# Designing a minibinder against antiterminator LoaP

The target is the antiterminator LoaP from Eubacteriales.

Target sequence: MWYVVQVRTGDELKIAERLQREVKTDDEEIFVPLYERRKCIRGENKKVTSTLFPGYIFFQTNDVEGMYRRLVKINAFTKILMTGDVYTPISSDEERFLRILMGDDFVVEQSVGVIEGDQVFVKYGPLCGLEGNIVKINRHKRIAIIRADFMGGSREIKVGLEIIDKKPAITEKQ

Starting binder: ESILERLLRAKDPEEQERLFREFLRRMRENAKKSGDFFPLSNREYRLLREALRRNPRLARLFIRAYQEYKRARRRQ

Folding the sequences together gives this model.
Amino acid sequence: MWYVVQVRTGDELKIAERLQREVKTDDEEIFVPLYERRKCIRGENKKVTSTLFPGYIFFQTNDVEGMYRRLVKINAFTKILMTGDVYTPISSDEERFLRILMGDDFVVEQSVGVIEGDQVFVKYGPLCGLEGNIVKINRHKRIAIIRADFMGGSREIKVGLEIIDKKPAITEKQ
Amino acid sequence: ESILERLLRAKDPEEQERLFREFLRRMRENAKKSGDFFPLSNREYRLLREALRRNPRLARLFIRAYQEYKRARRRQ
């Protein structure tokens, strides 16, 4: 099952690497979901990645109690997400959906779409069919903010989206 | 040979869509029995993800099916 380890925002990759080296067993997996986008850096278009869920690391284990005991031994300012006194895994539906969204490398690829009037149409990528969940697009940064139900609530997350064409709505003033 | 394997070998987009709709029908039936949308193996996840990446129409069908499943669960 997938459990969530809360860390200080910005420390996700550093702490995940430490947990991979010092805490996980061979039967466990630690990962930080990422999203990618293309960005022009010093005149070159490069892929950059950012955390999909800031402040969170995902820990796949069948022994959450053993994982907790090992986490306590390191001074990494980590907290496992709990409901009351019980460790709360990611729901099966959420885990399965995330597996489709991210694939084996746990990265949400940049989508490509167009804008016609006020409507977004995603031509390629993981946002296909999720246009209704898009709440904001920053075309300059190639980021979309989507609203989705994860971890017991409605959340806004950032993902990569490039708009390759923008057309005004057809105006019928003739 | 699974539906997803046949789908990935199919060359006709209409056959791909027909096979995918049958795949979704079986998933909906499994969801009614188990309450679980997606009891897939790791191999089946990879095949499904590849199918969705190749064909945006299949991705849209999948998202619609998932959203319908989520709504049906809330009514129970």

All structures and binding outcomes here are computed predictions, not laboratory measurements.

## R60K

The binder's R60, in helix 4, lies against the target's F121, hydrogen-bonds to the V122 backbone and forms a salt bridge with E131. After R60K, the binder is predicted to show a large loss in affinity relative to the starting design, which stays the best so far.

Lysine only grazes the target's G129 and E131. It keeps the charge but probably cannot replace arginine's broad guanidinium group, which can serve several partners at once.

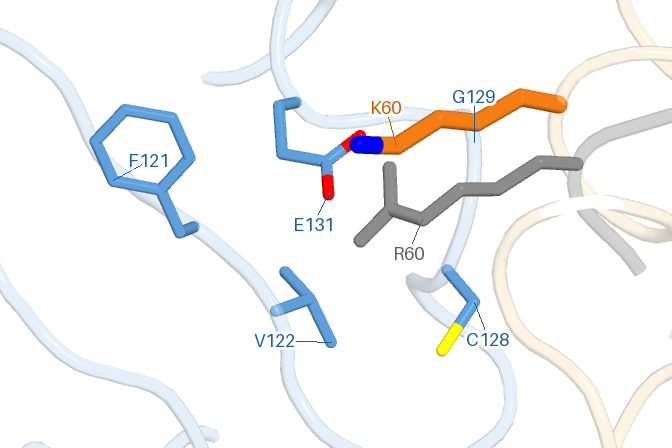
R60K beside the target's F121, V122, C128, G129 and E131, with the old side chain gray, the new one orange and target residues blue. Throughout, dashed lines are the polar contacts of just the one model drawn; the text follows the consensus of the predictions, so the two can differ.

## L52V/Y66I/R74K

The binder's L52, in helix 3, brushes the target's I100. In helix 4, Y66 rests on the target's F97 and R74 pairs with D149. The L52V/Y66I/R74K variant shows greatly reduced predicted binding and is dropped.

It has no reliable modelled placement on the target. Losing the aromatic ring at position 66 may matter, but the changes cannot be separated.

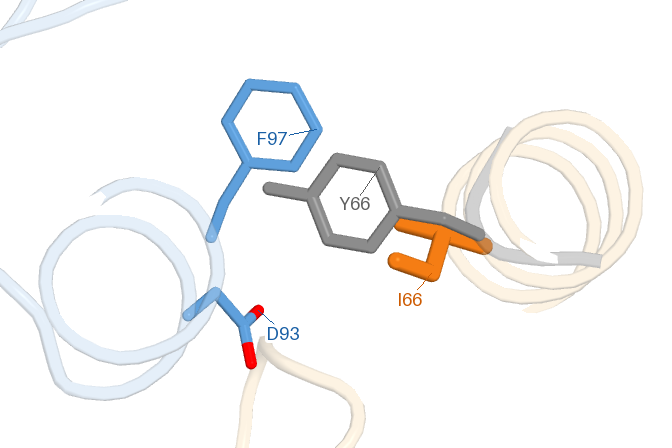
Y66I, laid onto the earlier design's pose, with the target's D93 and F97.

## R53N

The binder's R53, in helix 3, forms a salt bridge with the target's E109. Predicted binding with R53N worsens, so arginine stays.

Asparagine makes no lasting contact, probably because it is too short and lacks the charge to attract the glutamate.

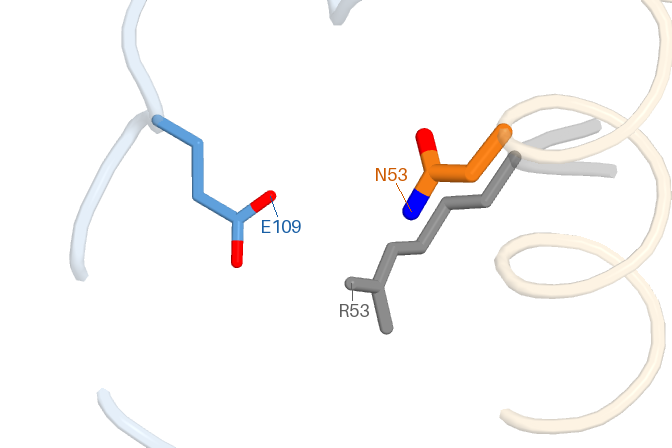
R53N with the target's E109.

## A59H

The binder's A59, in helix 4, only skims the target's C128. After A59H, the binder is predicted to gain affinity, and this becomes the best design so far.

Histidine lies against the target's P126 and C128 and hydrogen-bonds to the P126 backbone. Its polar ring seems to reach a loop that alanine leaves mostly unused. Elsewhere, the binder's F38 and L40 gain backbone hydrogen bonds to the target's D93 and R96 respectively, while the binder's R46 loses its salt bridge to D104.

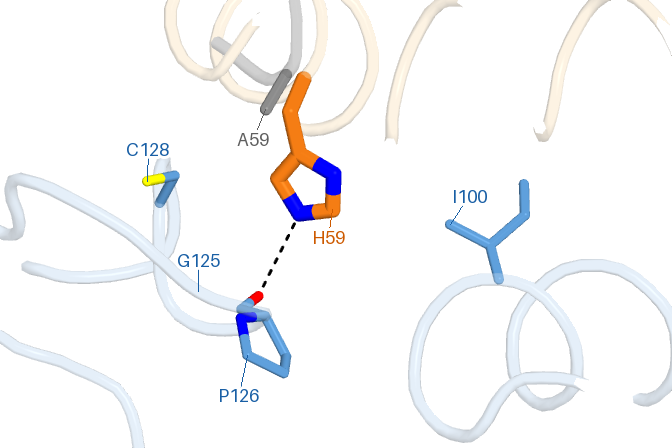
A59H with the target's I100, G125, P126 and C128.

## F38I

The binder's F38, in the loop before helix 3, contacts the target's D93, R96, F97 and I100, with backbone hydrogen bonds to D93 and R96. The F38I variant shows reduced predicted binding and is set aside.

Isoleucine holds on to R96 alone. The larger, flat ring is probably needed to span this stretch of target helix and support the binder's loop against it.

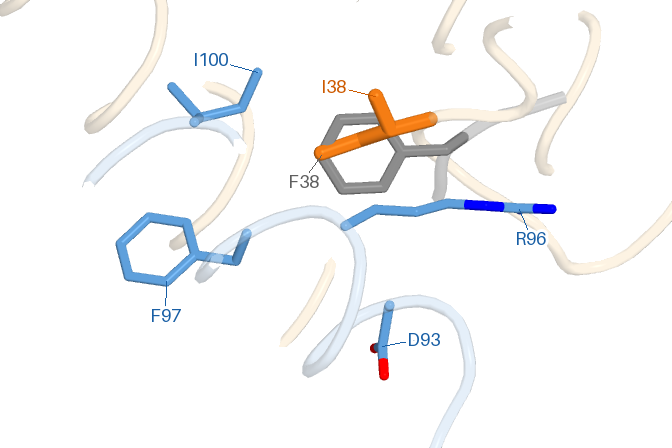
F38I with the target's D93, R96, F97 and I100.

## Y45F

The binder's Y45, in helix 3, sits against the target's R96 and I100 and hydrogen-bonds to the R96 backbone. Predicted binding with Y45F improves, and the change joins A59H in the best design so far.

Phenylalanine gives up the hydrogen bond but touches the target's R99 as well as R96 and I100. The binder's R49 also gains a hydrogen bond to the R99 backbone. Without its hydroxyl, the ring may settle more closely against the isoleucine and the nonpolar stems of the arginines.

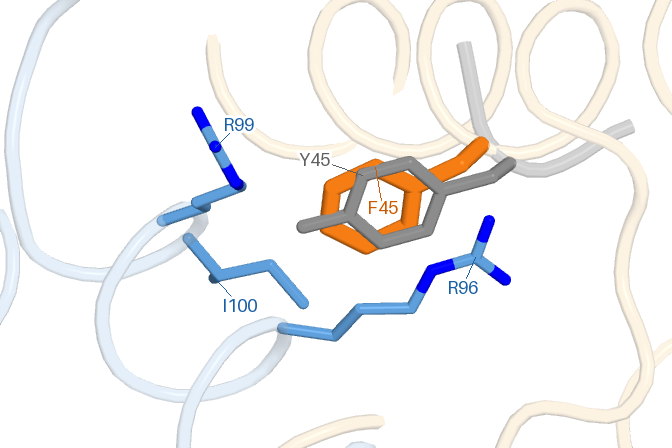
Y45F with the target's R96, R99 and I100.

## Y66S

The binder's Y66, in helix 4, leans on the target's F97. After Y66S, the binder is predicted to suffer a large loss in affinity, so tyrosine is retained.

Serine finds no persistent partner, and the binder's F37 and F38 lose their backbone hydrogen bonds to the target's D93. A small polar side chain probably leaves F97 poorly covered and loosens the neighboring contacts.

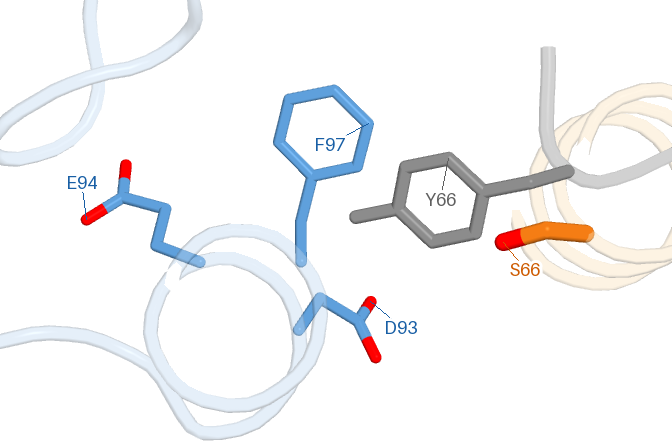
Y66S with the target's D93, E94 and F97.

## H59A

The binder's H59 contacts the target's P126 and C128 and hydrogen-bonds to the P126 backbone. The H59A variant, which restores the original residue, shows greatly reduced predicted binding. Histidine stays.

Alanine again makes only slight contact with C128. The comparison agrees with A59H and suggests that gripping this target loop still matters with F45 in the binder.

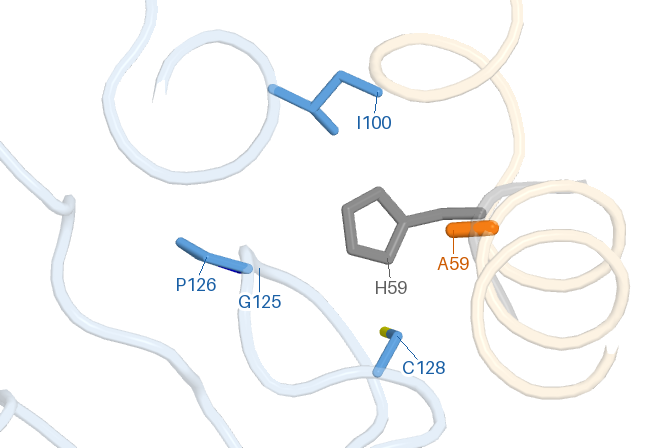
H59A with the target's I100, G125, P126 and C128.

## F62K/I63A/R74Y

In the binder's helix 4, F62 contacts the target's I100, I63 lies against F97, G129 and L130, and R74 pairs with D149. Predicted binding with F62K/I63A/R74Y worsens sharply, and the variant is discarded.

No dependable bound arrangement emerges. Placing a charge beside the target's I100 while shrinking the neighboring binder side chain could disrupt the hydrophobic contact, though no single change can be blamed.

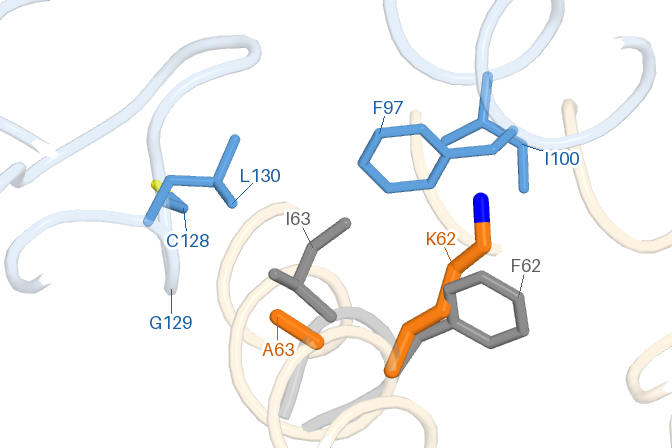
F62K and I63A, laid onto the earlier design's pose, with the target's F97, I100, C128, G129 and L130.

## P39N/I63V/Q67V

The binder's loop residue P39 has no regular contact with the target. In helix 4, I63 meets the target's F97, G129 and L130, and Q67 grazes L130 and N133. After P39N/I63V/Q67V, the binder is predicted to gain affinity, and all three changes enter the best design so far.

Each new residue has much the same contacts as the old one. The difference appears at the binder's R64, which now touches the target's G129 and forms a salt bridge with E131. The valines may let helix 4 sit closer, but the gain belongs to the set as a whole.

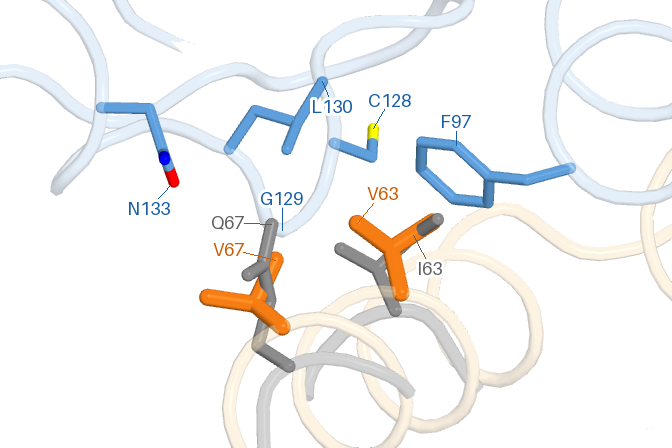
I63V and Q67V with the target's F97, C128, G129, L130 and N133.

## N42D

The binder's N42, in helix 3, hydrogen-bonds to the target's R96. The N42D variant shows essentially unchanged predicted binding and is not carried forward.

Aspartate makes a salt bridge with the same arginine. The added attraction may be offset by the cost of drawing a charged group out of water.

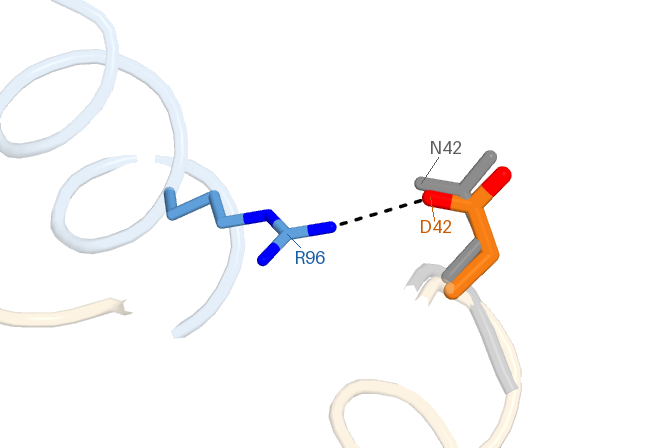
N42D with the target's R96.

## R74L

The binder's R74, late in helix 4, lies against the target's D149 and forms a salt bridge with it. Predicted binding with R74L holds, and the best design so far keeps arginine.

Leucine still touches D149 but cannot pair with its charge. This salt bridge therefore appears to contribute little, perhaps because water competes for both partners.

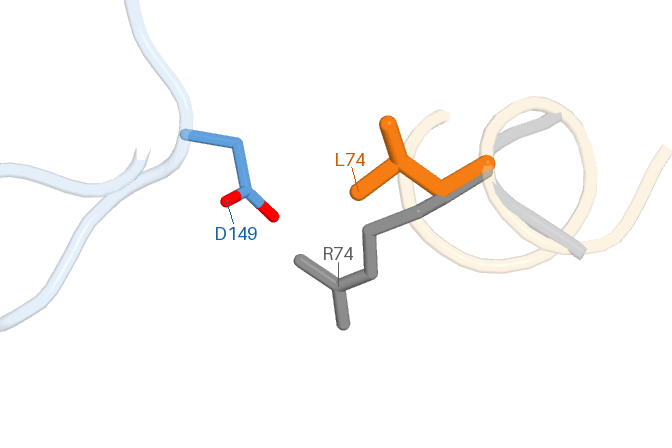
R74L with the target's D149.

## S41N

The binder's S41, in the loop before helix 3, brushes the target's R96. After S41N, predicted affinity is about level with the best design so far, and serine stays.

Asparagine makes similarly light contact, suggesting that either small polar residue fits. The binder's F38 loses its backbone hydrogen bond to R96 without an evident cost.

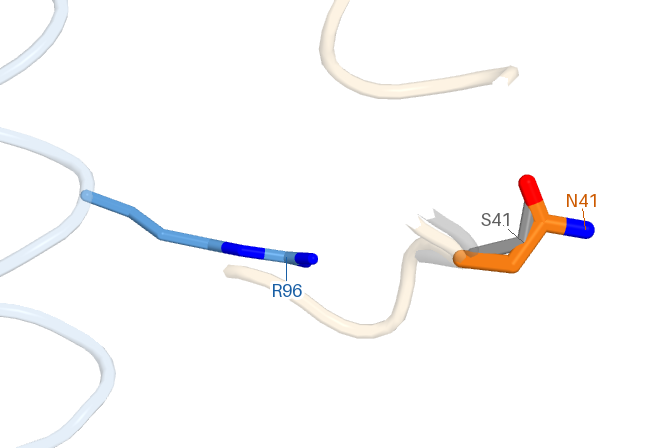
S41N with the target's R96.

## F37N/H59I/F62M

The binder's loop residue F37 makes a backbone hydrogen bond to the target's D93. In helix 4, H59 holds the target's P126 and C128, and F62 contacts I100. The F37N/H59I/F62M variant shows greatly reduced predicted binding and is dropped.

Its position on the target is too uncertain to assign contacts. Isoleucine cannot make histidine's side-chain hydrogen bond, a plausible cost, but the loss of either phenylalanine could also contribute.

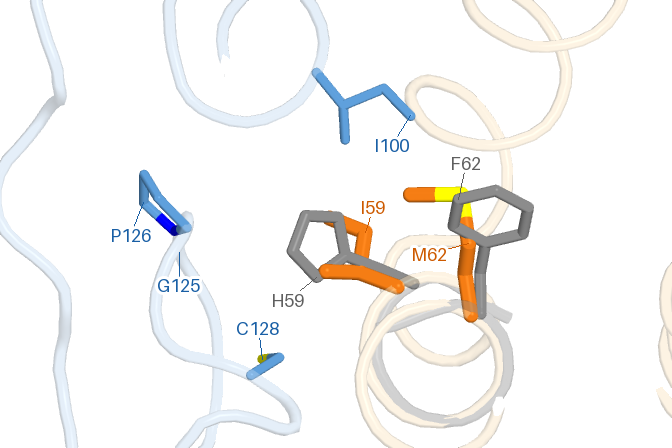
H59I and F62M, laid onto the earlier design's pose, with the target's I100, G125, P126 and C128.

## F45L

The binder's F45, in helix 3, covers the target's R96, R99 and I100. Predicted binding with F45L worsens greatly, so phenylalanine remains.

Leucine reaches only R96. The binder's L40 and N42 lose hydrogen bonds to that residue, and its R49 loses the bond to the target's R99 backbone. Taken with Y45F, this suggests that the site rewards a broad nonpolar ring, and that hydrophobicity alone is insufficient.

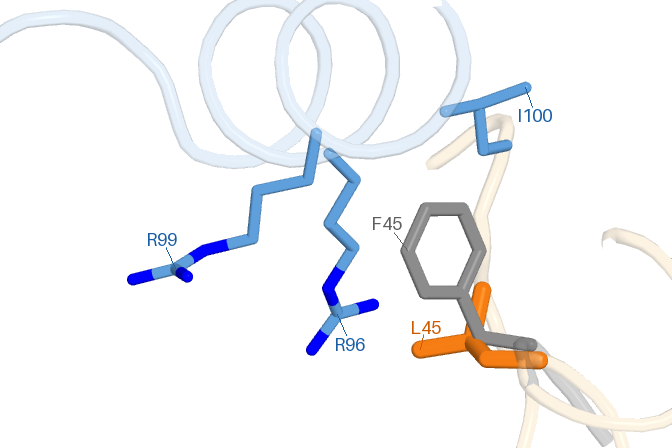
F45L with the target's R96, R99 and I100.

## The final design

The best design overall carries P39N/Y45F/A59H/I63V/Q67V. It is predicted to bind far better than the starting design, with a confidently modelled interface.

Final binder: ESILERLLRAKDPEEQERLFREFLRRMRENAKKSGDFFNLSNREFRLLREALRRNPRLHRLFVRAYVEYKRARRRQ

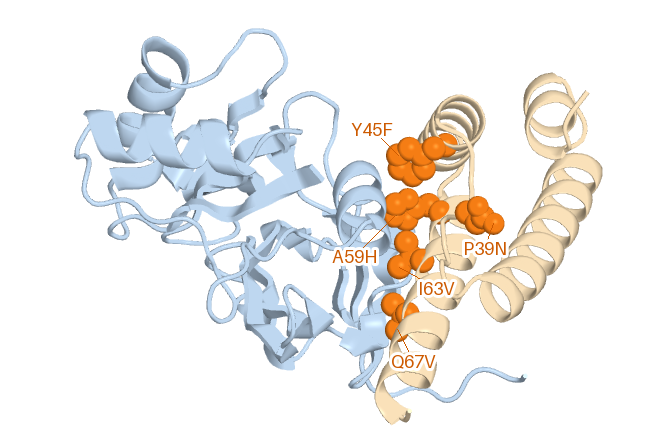
The final complex, with the target pale blue, the binder pale orange and side chains that differ from the start shown as orange spheres.

## What LoaP wants from a binder

The predictions favor aromatic cover for the target helix bearing D93, R96, F97, R99 and I100. On the binder, that means phenylalanine at 38, phenylalanine over tyrosine at 45, and tyrosine at 66. The binder's F62 and V63 extend this nonpolar surface, although neither position is tested alone.

Along the target's stretch from F121 to E131, the predictions favor binder histidine at 59 to grip P126 and C128, and arginine at 60 to engage F121, the V122 backbone and E131. Arginine is also preferred to asparagine at binder position 53, which pairs with the target's E109 in the starting design.

Binder positions 41, 42 and 74 tolerate the single changes tried, so making or breaking a salt bridge need not shift predicted affinity. The changes to avoid are replacing the rings at 38, 45, 59 or 66 with smaller side chains, and treating lysine as a substitute for arginine at 60.